The target is methionyl-tRNA formyltransferase from Enterobacterales.

Target sequence: MPSTDWYFRHDNVEGCSTKSTVYQLAAWALTHDGEIVGLVTVRDVETGRPKLVTPPPIAGDYLHREQLEADEVSASKRR

Starting minibinder sequence: HHPIIGGAKILKIKFNKKRDQFIVFAVFKKKSLKKGKWKKIAKANKKIVKYIEKKTGLKLSKVTNLYEQDEEDDVNVIVVIKV

In silico complex, binder last:
Amino acid sequence: MPSTDWYFRHDNVEGCSTKSTVYQLAAWALTHDGEIVGLVTVRDVETGRPKLVTPPPIAGDYLHREQLEADEVSASKRR
Amino acid sequence: HHPIIGGAKILKIKFNKKRDQFIVFAVFKKKSLKKGKWKKIAKANKKIVKYIEKKTGLKLSKVTNLYEQDEEDDVNVIVVIKV
Repeated sequence: MPSTDWYFRHDNVEGCSTKSTVYQLAAWALTHDGEIVGLVTVRDVETGRPKLVTPPPIAGDYLHREQLEADEVSASKRR
Repeated sequence: HHPIIGGAKILKIKFNKKRDQFIVFAVFKKKSLKKGKWKKIAKANKKIVKYIEKKTGLKLSKVTNLYEQDEEDDVNVIVVIKV
């Protein structure tokens, strides 16, 4: 799968063992409305195949690799 | 208080009225997913949809997206369900 040096990070809700989740972006996309959004690779629930989707629709930040700690980058690869 | 639905501990349910979507934050224990992980998550999603339909009286569509993050002992999931 393709990948970029960009990530999406959001805070976790109370009850999770970690404080945040980081997703590596596979690509950037231009929406029909002209917005630029990141795409992350997830597993399609129905087929089990990889698919590209926008990040979770919750508050978060797009961050460059240089803005992340090494453990955050490593955590994003444990999927 | 966090109900357990389909083996998932439901931590929070949000409604995004702009997108007409529910956003469900849930956690599975990894040991409960050792065999047939994807099938178990898919089963839980259906039960979560029915749980929300009961609580709200709404008819929901299927899960549109699922985001998962493996941790040491848990799998965190975010389930997005369109109204």

Every structure and every effect on binding described here comes from a computational prediction, and none has been measured.

## Mutant 1

True or false: with K37R and W38F, is binding expected to fall below that of the starting design?

Prediction: False; binding improves. In the binder's second helix, the smaller F38 ring keeps target R43, V45 and G48 and trades D44 for T47, while R37 only grazes target R43. The ring may fit better, though neither mutation is tested alone. Both enter the running best.

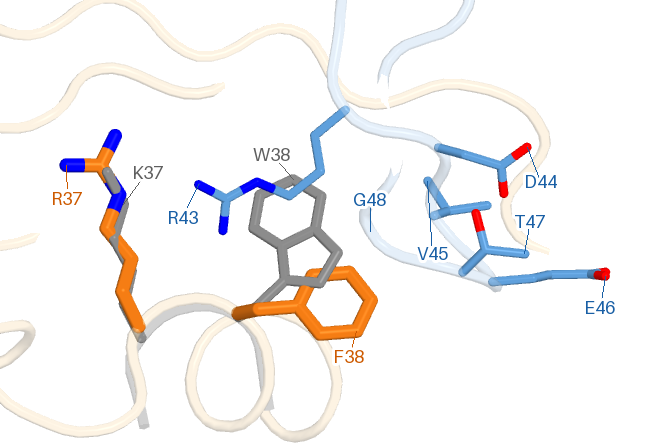
W38F and K37R beside target R43 to G48, with old side chains gray, new ones orange and target residues blue. Here and below, any dashes link polar atoms that lie close in one sampled model; the discussion ignores those that don't recur across predictions.

## Mutant 2

Do K62L and N76R impair predicted binding?

Prediction: Yes, binding is impaired. L62 reaches target V45, and R76 stays against target C16. However, binder F38, V63 and Y67 lose target T47, V45 and Y23 respectively, which may outweigh new hydrogen bonds elsewhere. Neither mutation is kept.

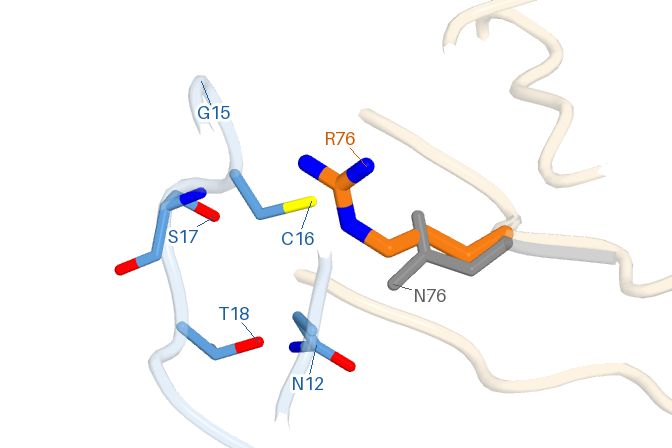
N76R near target G15, C16 and S17.

## Mutant 3

Suppose someone swaps in L11I and F38R. Would that be an upgrade?

Prediction: No, a large downgrade. I11 adds target C16, but R38 gives up target R43 and T47. A positive charge plausibly suits the neighbourhood of target R43 less than an aromatic ring does. The running best stands.

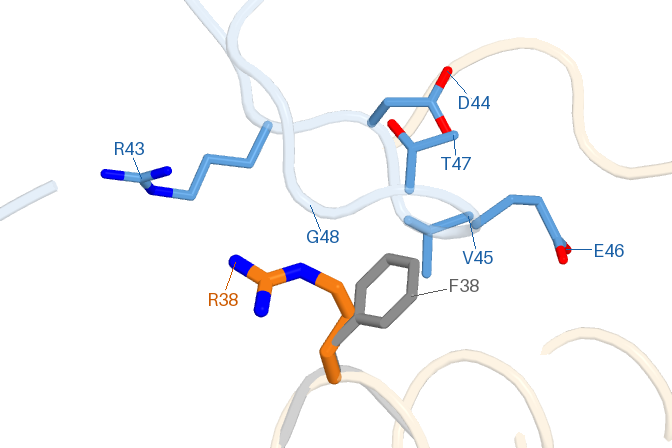
F38R beside target R43, V45, T47 and G48.

## Mutant 4

What do E71D and E72D do to modelled affinity?

Prediction: They lower it. In the binder's loop, the shorter D71 gains a salt bridge to target R78 but loses its hydrogen bonding to target T18, perhaps a poor trade here. Binder N76 also leaves target C16, while position 72 has no lasting contact either way. Both mutations are dropped.

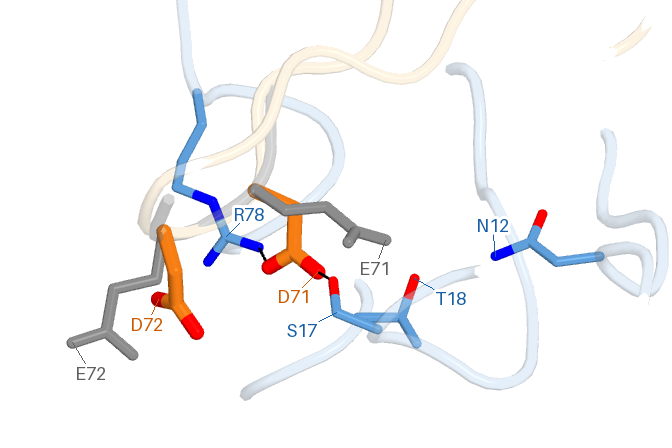
E71D and E72D with target S17, T18 and R78.

## Mutant 5

Should you prioritize N65M with L66G when choosing binders to make?

Prediction: No, deprioritize the pair; computed binding falls. M65 settles against target V53, and G66, like the leucine before it, only skims target V42, R43 and V45. These contacts do not explain the decline, though flexible glycine may loosen the binder's third strand.

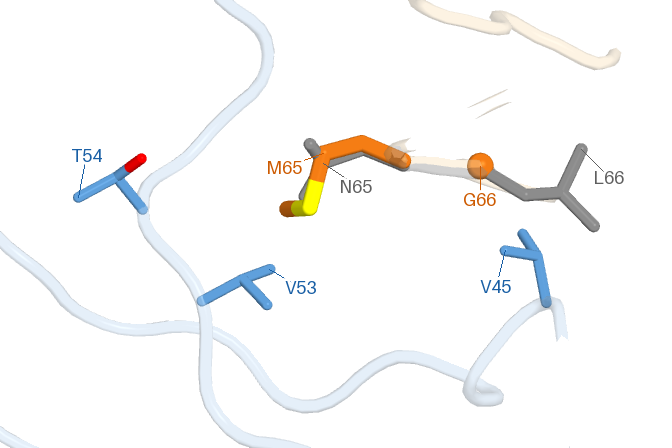
N65M and L66G near target V45, V53 and T54.

## Mutant 6

Is Q21Y with F25Y favourable or unfavourable for binding?

Prediction: Unfavourable. On the binder's second strand, Y21 rests on target P57, and Y25 retains target V13 and I58. The added hydroxyl at 25 may suit those nonpolar neighbours poorly, and binder Y67 also loses its hydrogen bond to the backbone of target P55. Neither mutation stays.

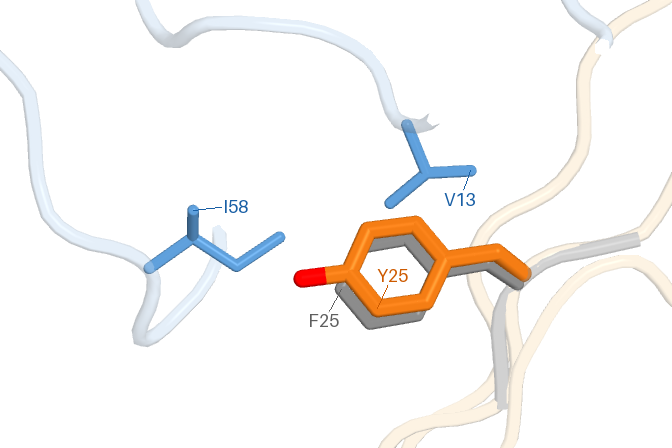
F25Y with target V13 and I58.

## Mutant 7

True or false: with F25V and E72D, is the binder expected to bind less well than the running best?

Prediction: True, far less well. V25 still meets target V13 but falls short of I58, which binder I23 also loses. D72 makes no stable contact, so removal of the large ring is the likelier cause. The pair is discarded.

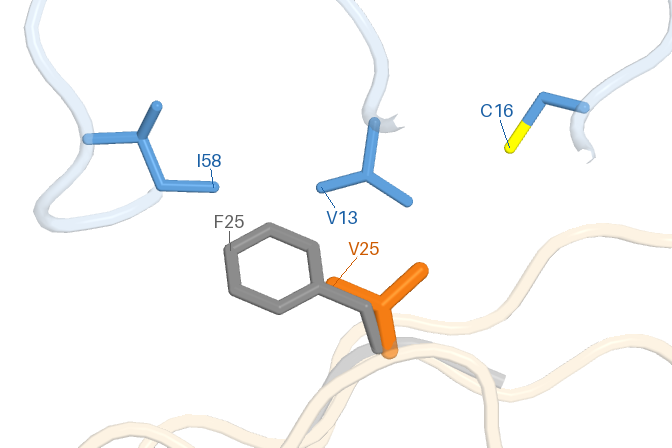
F25V with target V13, C16 and I58.

## Mutant 8

Do F38H and D70E impair modelled binding?

Prediction: Yes, they impair it. H38 hydrogen-bonds to the backbone of target V45 but lets go of R43 and T47. E70 leans on target R78, while binder Q69 loses its bond to the backbone of target A75. The new contacts apparently fail to repay the losses, and the running best is unchanged.

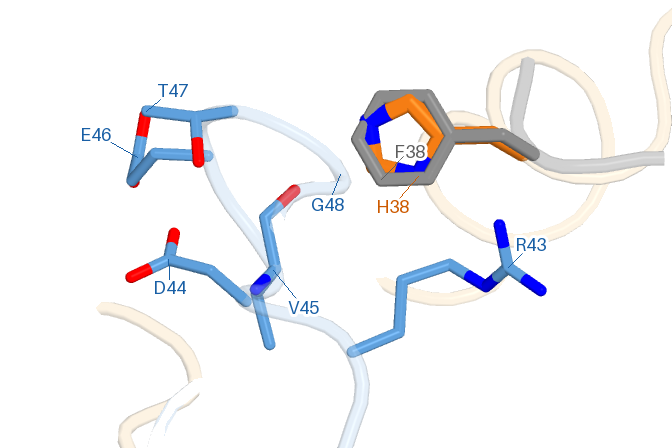
F38H beside target R43, V45, T47 and G48.

## Mutant 9

Suppose V49I and L66V go in. Is that an upgrade for binding?

Prediction: Yes, an upgrade. V66 sits against target V45, which leucine only brushed, and binder N65 regains target V53. Valine's preference for strands may help, although I49, with no regular target contact, could contribute from within the second helix. Both mutations are carried forward.

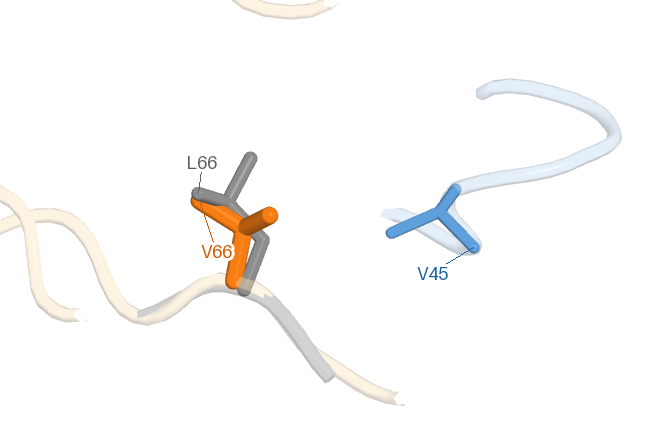
L66V next to target V45.

## Mutant 10

What do L11H and Q69T do to predicted affinity?

Prediction: They lower it. On the binder's first strand, H11 keeps target V13 and G15 but offers them a more polar surface. The shorter T69 keeps target T21 and loses the hydrogen bond to the backbone of target A75. Either change could be responsible, and neither is kept.

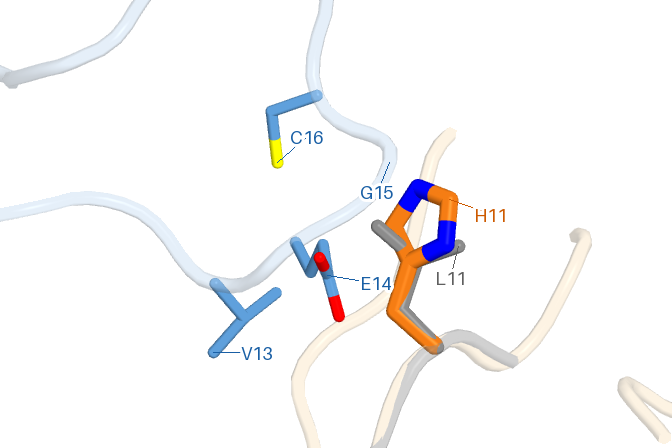
L11H near target V13 to C16.

## Mutant 11

Does F25L with E71D deserve priority among binders to make?

Prediction: No; computed binding falls sharply. L25 still touches target V13 and I58, though it may fill the space less fully than a ring. D71 exchanges target T18 for a salt bridge to R78, and binder K12 and N76 lose target V13 and C16 respectively. The pair is set aside.

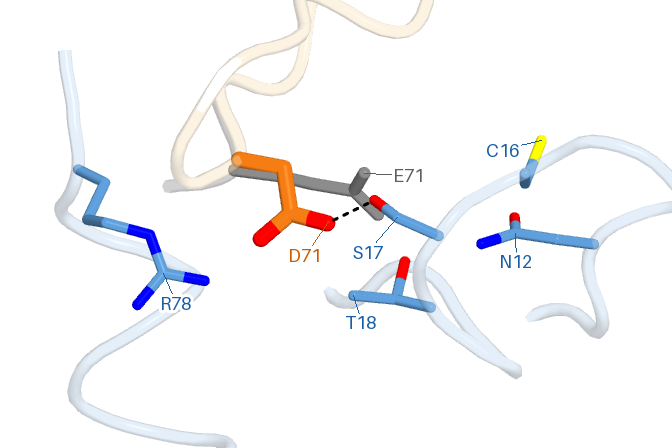
E71D with target C16, S17, T18 and R78.

## Mutant 12

Are Q21V and D74E together favourable or unfavourable?

Prediction: Favourable. V21 and E74 only brush target P57 and S17 respectively, as their predecessors did, so the effect may be indirect. Binder N16 gains a hydrogen bond to the backbone of target P57, and binder E71 trades some hydrogen bonding for a salt bridge to target R78. Both mutations join the running best.

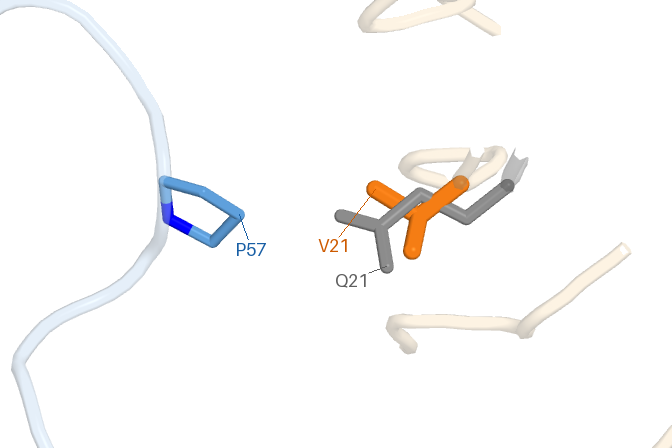
Q21V near target P57.

## Mutant 13

True or false: do P3L and F38R leave predicted binding weaker than in the running best?

Prediction: True, much weaker. Binder loop position 3 has no persistent contact before or after. R38 hydrogen-bonds to the backbone of target V45 and E46 but again loses R43. A second steep fall with F38R points toward the arginine, without isolating it. Both mutations are dropped.

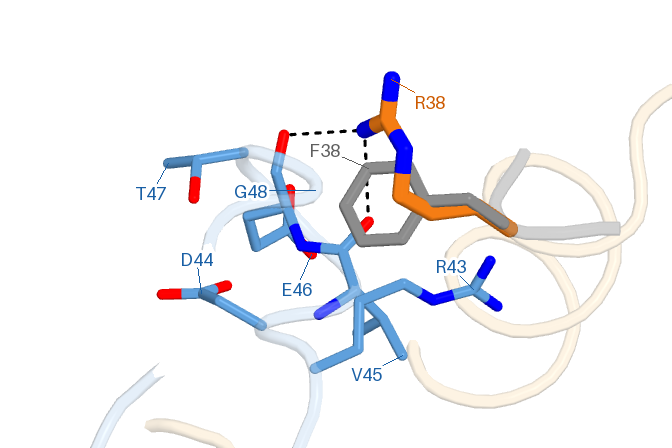
F38R beside target R43, V45, E46 and G48.

## Mutant 14

Do R19K and E71D impair computed binding?

Prediction: No; binding is left about intact. K19 lies against target P57 as arginine did. D71 loses target T18 and R78 but bonds to S17, while binder Q69 bonds to target T21 and binder N76 regains target C16. These gains may compensate, suggesting that any cost of E71D depends on context. The running best stays as it is.

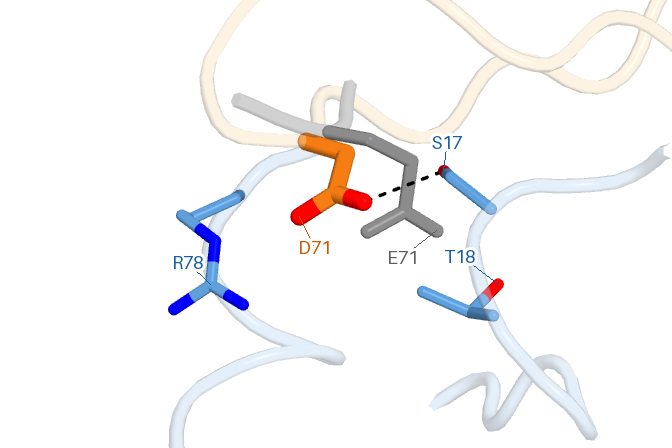
E71D with target S17, T18 and R78.

## Mutant 15

Would swapping in Y67W and D70Y be an upgrade?

Prediction: No, a downgrade. On the binder's third strand, W67 keeps most of tyrosine's partners but exchanges target V40 for P57, and Y70 lies against target R78 and R79. Binder N16 and Q69 lose their bonds to the target backbone, so the added bulk may disturb the fit despite new bonds elsewhere. Neither mutation stays.

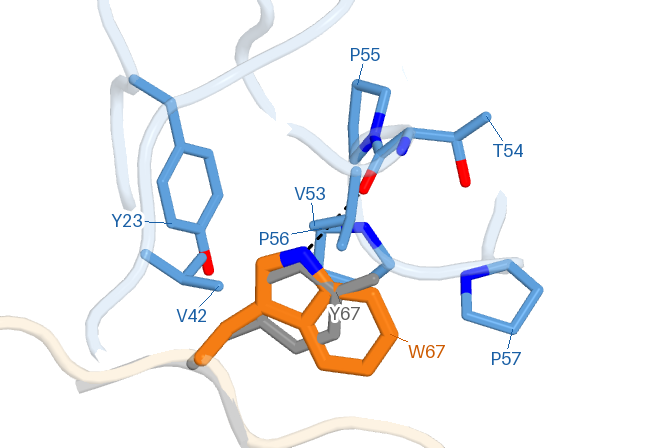
Y67W among target Y23, V42 and V53 to P57.

## Mutant 16

What do N65F and Q69F do to expected affinity?

Prediction: They lower it greatly. F65 stays on target V53. F69 touches target T21 and A75, but its ring cannot replace glutamine's hydrogen bond to the A75 backbone, and binder E71 loses its salt bridge to target R78. These polar losses may explain the fall, and the pair is discarded.

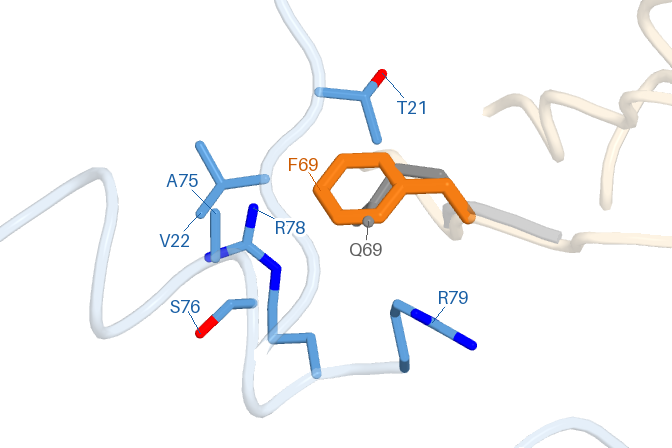
Q69F near target T21, A75 and R78.

## What the target wants

The best design overall carries Q21V, K37R, W38F, V49I, L66V and D74E. It is predicted to bind far better than the start, and its interface is modelled with confidence.

Final sequence: HHPIIGGAKILKIKFNKKRDVFIVFAVFKKKSLKKGRFKKIAKANKKIIKYIEKKTGLKLSKVTNVYEQDEEDEVNVIVVIKV

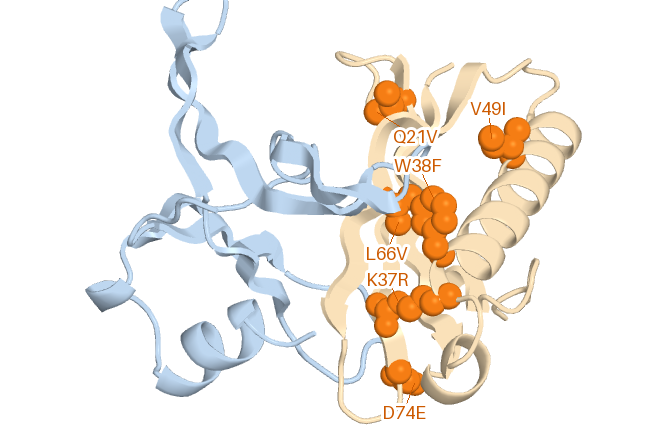
The final complex, with the target pale blue, the binder pale orange and side chains that differ from the start as orange spheres.

Because the mutations come in pairs, preferences at single positions are inferences. The predictions favor well-sized aromatic rings on the binder: F25 across target V13 and I58, F38 against target R43, V45 and G48, and Y67 among target Y23, V40, V42, V53, P55 and P56. Aliphatic side chains support them, with L11 on target V13, V66 on target V45, and I23, I78 and V80 along target P56 to I58.

Elsewhere they favor polar binder residues: N16 and Q69 bonding to the target backbone at P57 and A75, and an acid at 71, where glutamate reaches target T18 and R78 and aspartate is tolerated in one pairing.

On the binder, they weigh against arginine or histidine at 38, smaller or more polar residues at 25, glycine at 66, tryptophan at 67, and replacements at 69 that give up its hydrogen bond to the target backbone.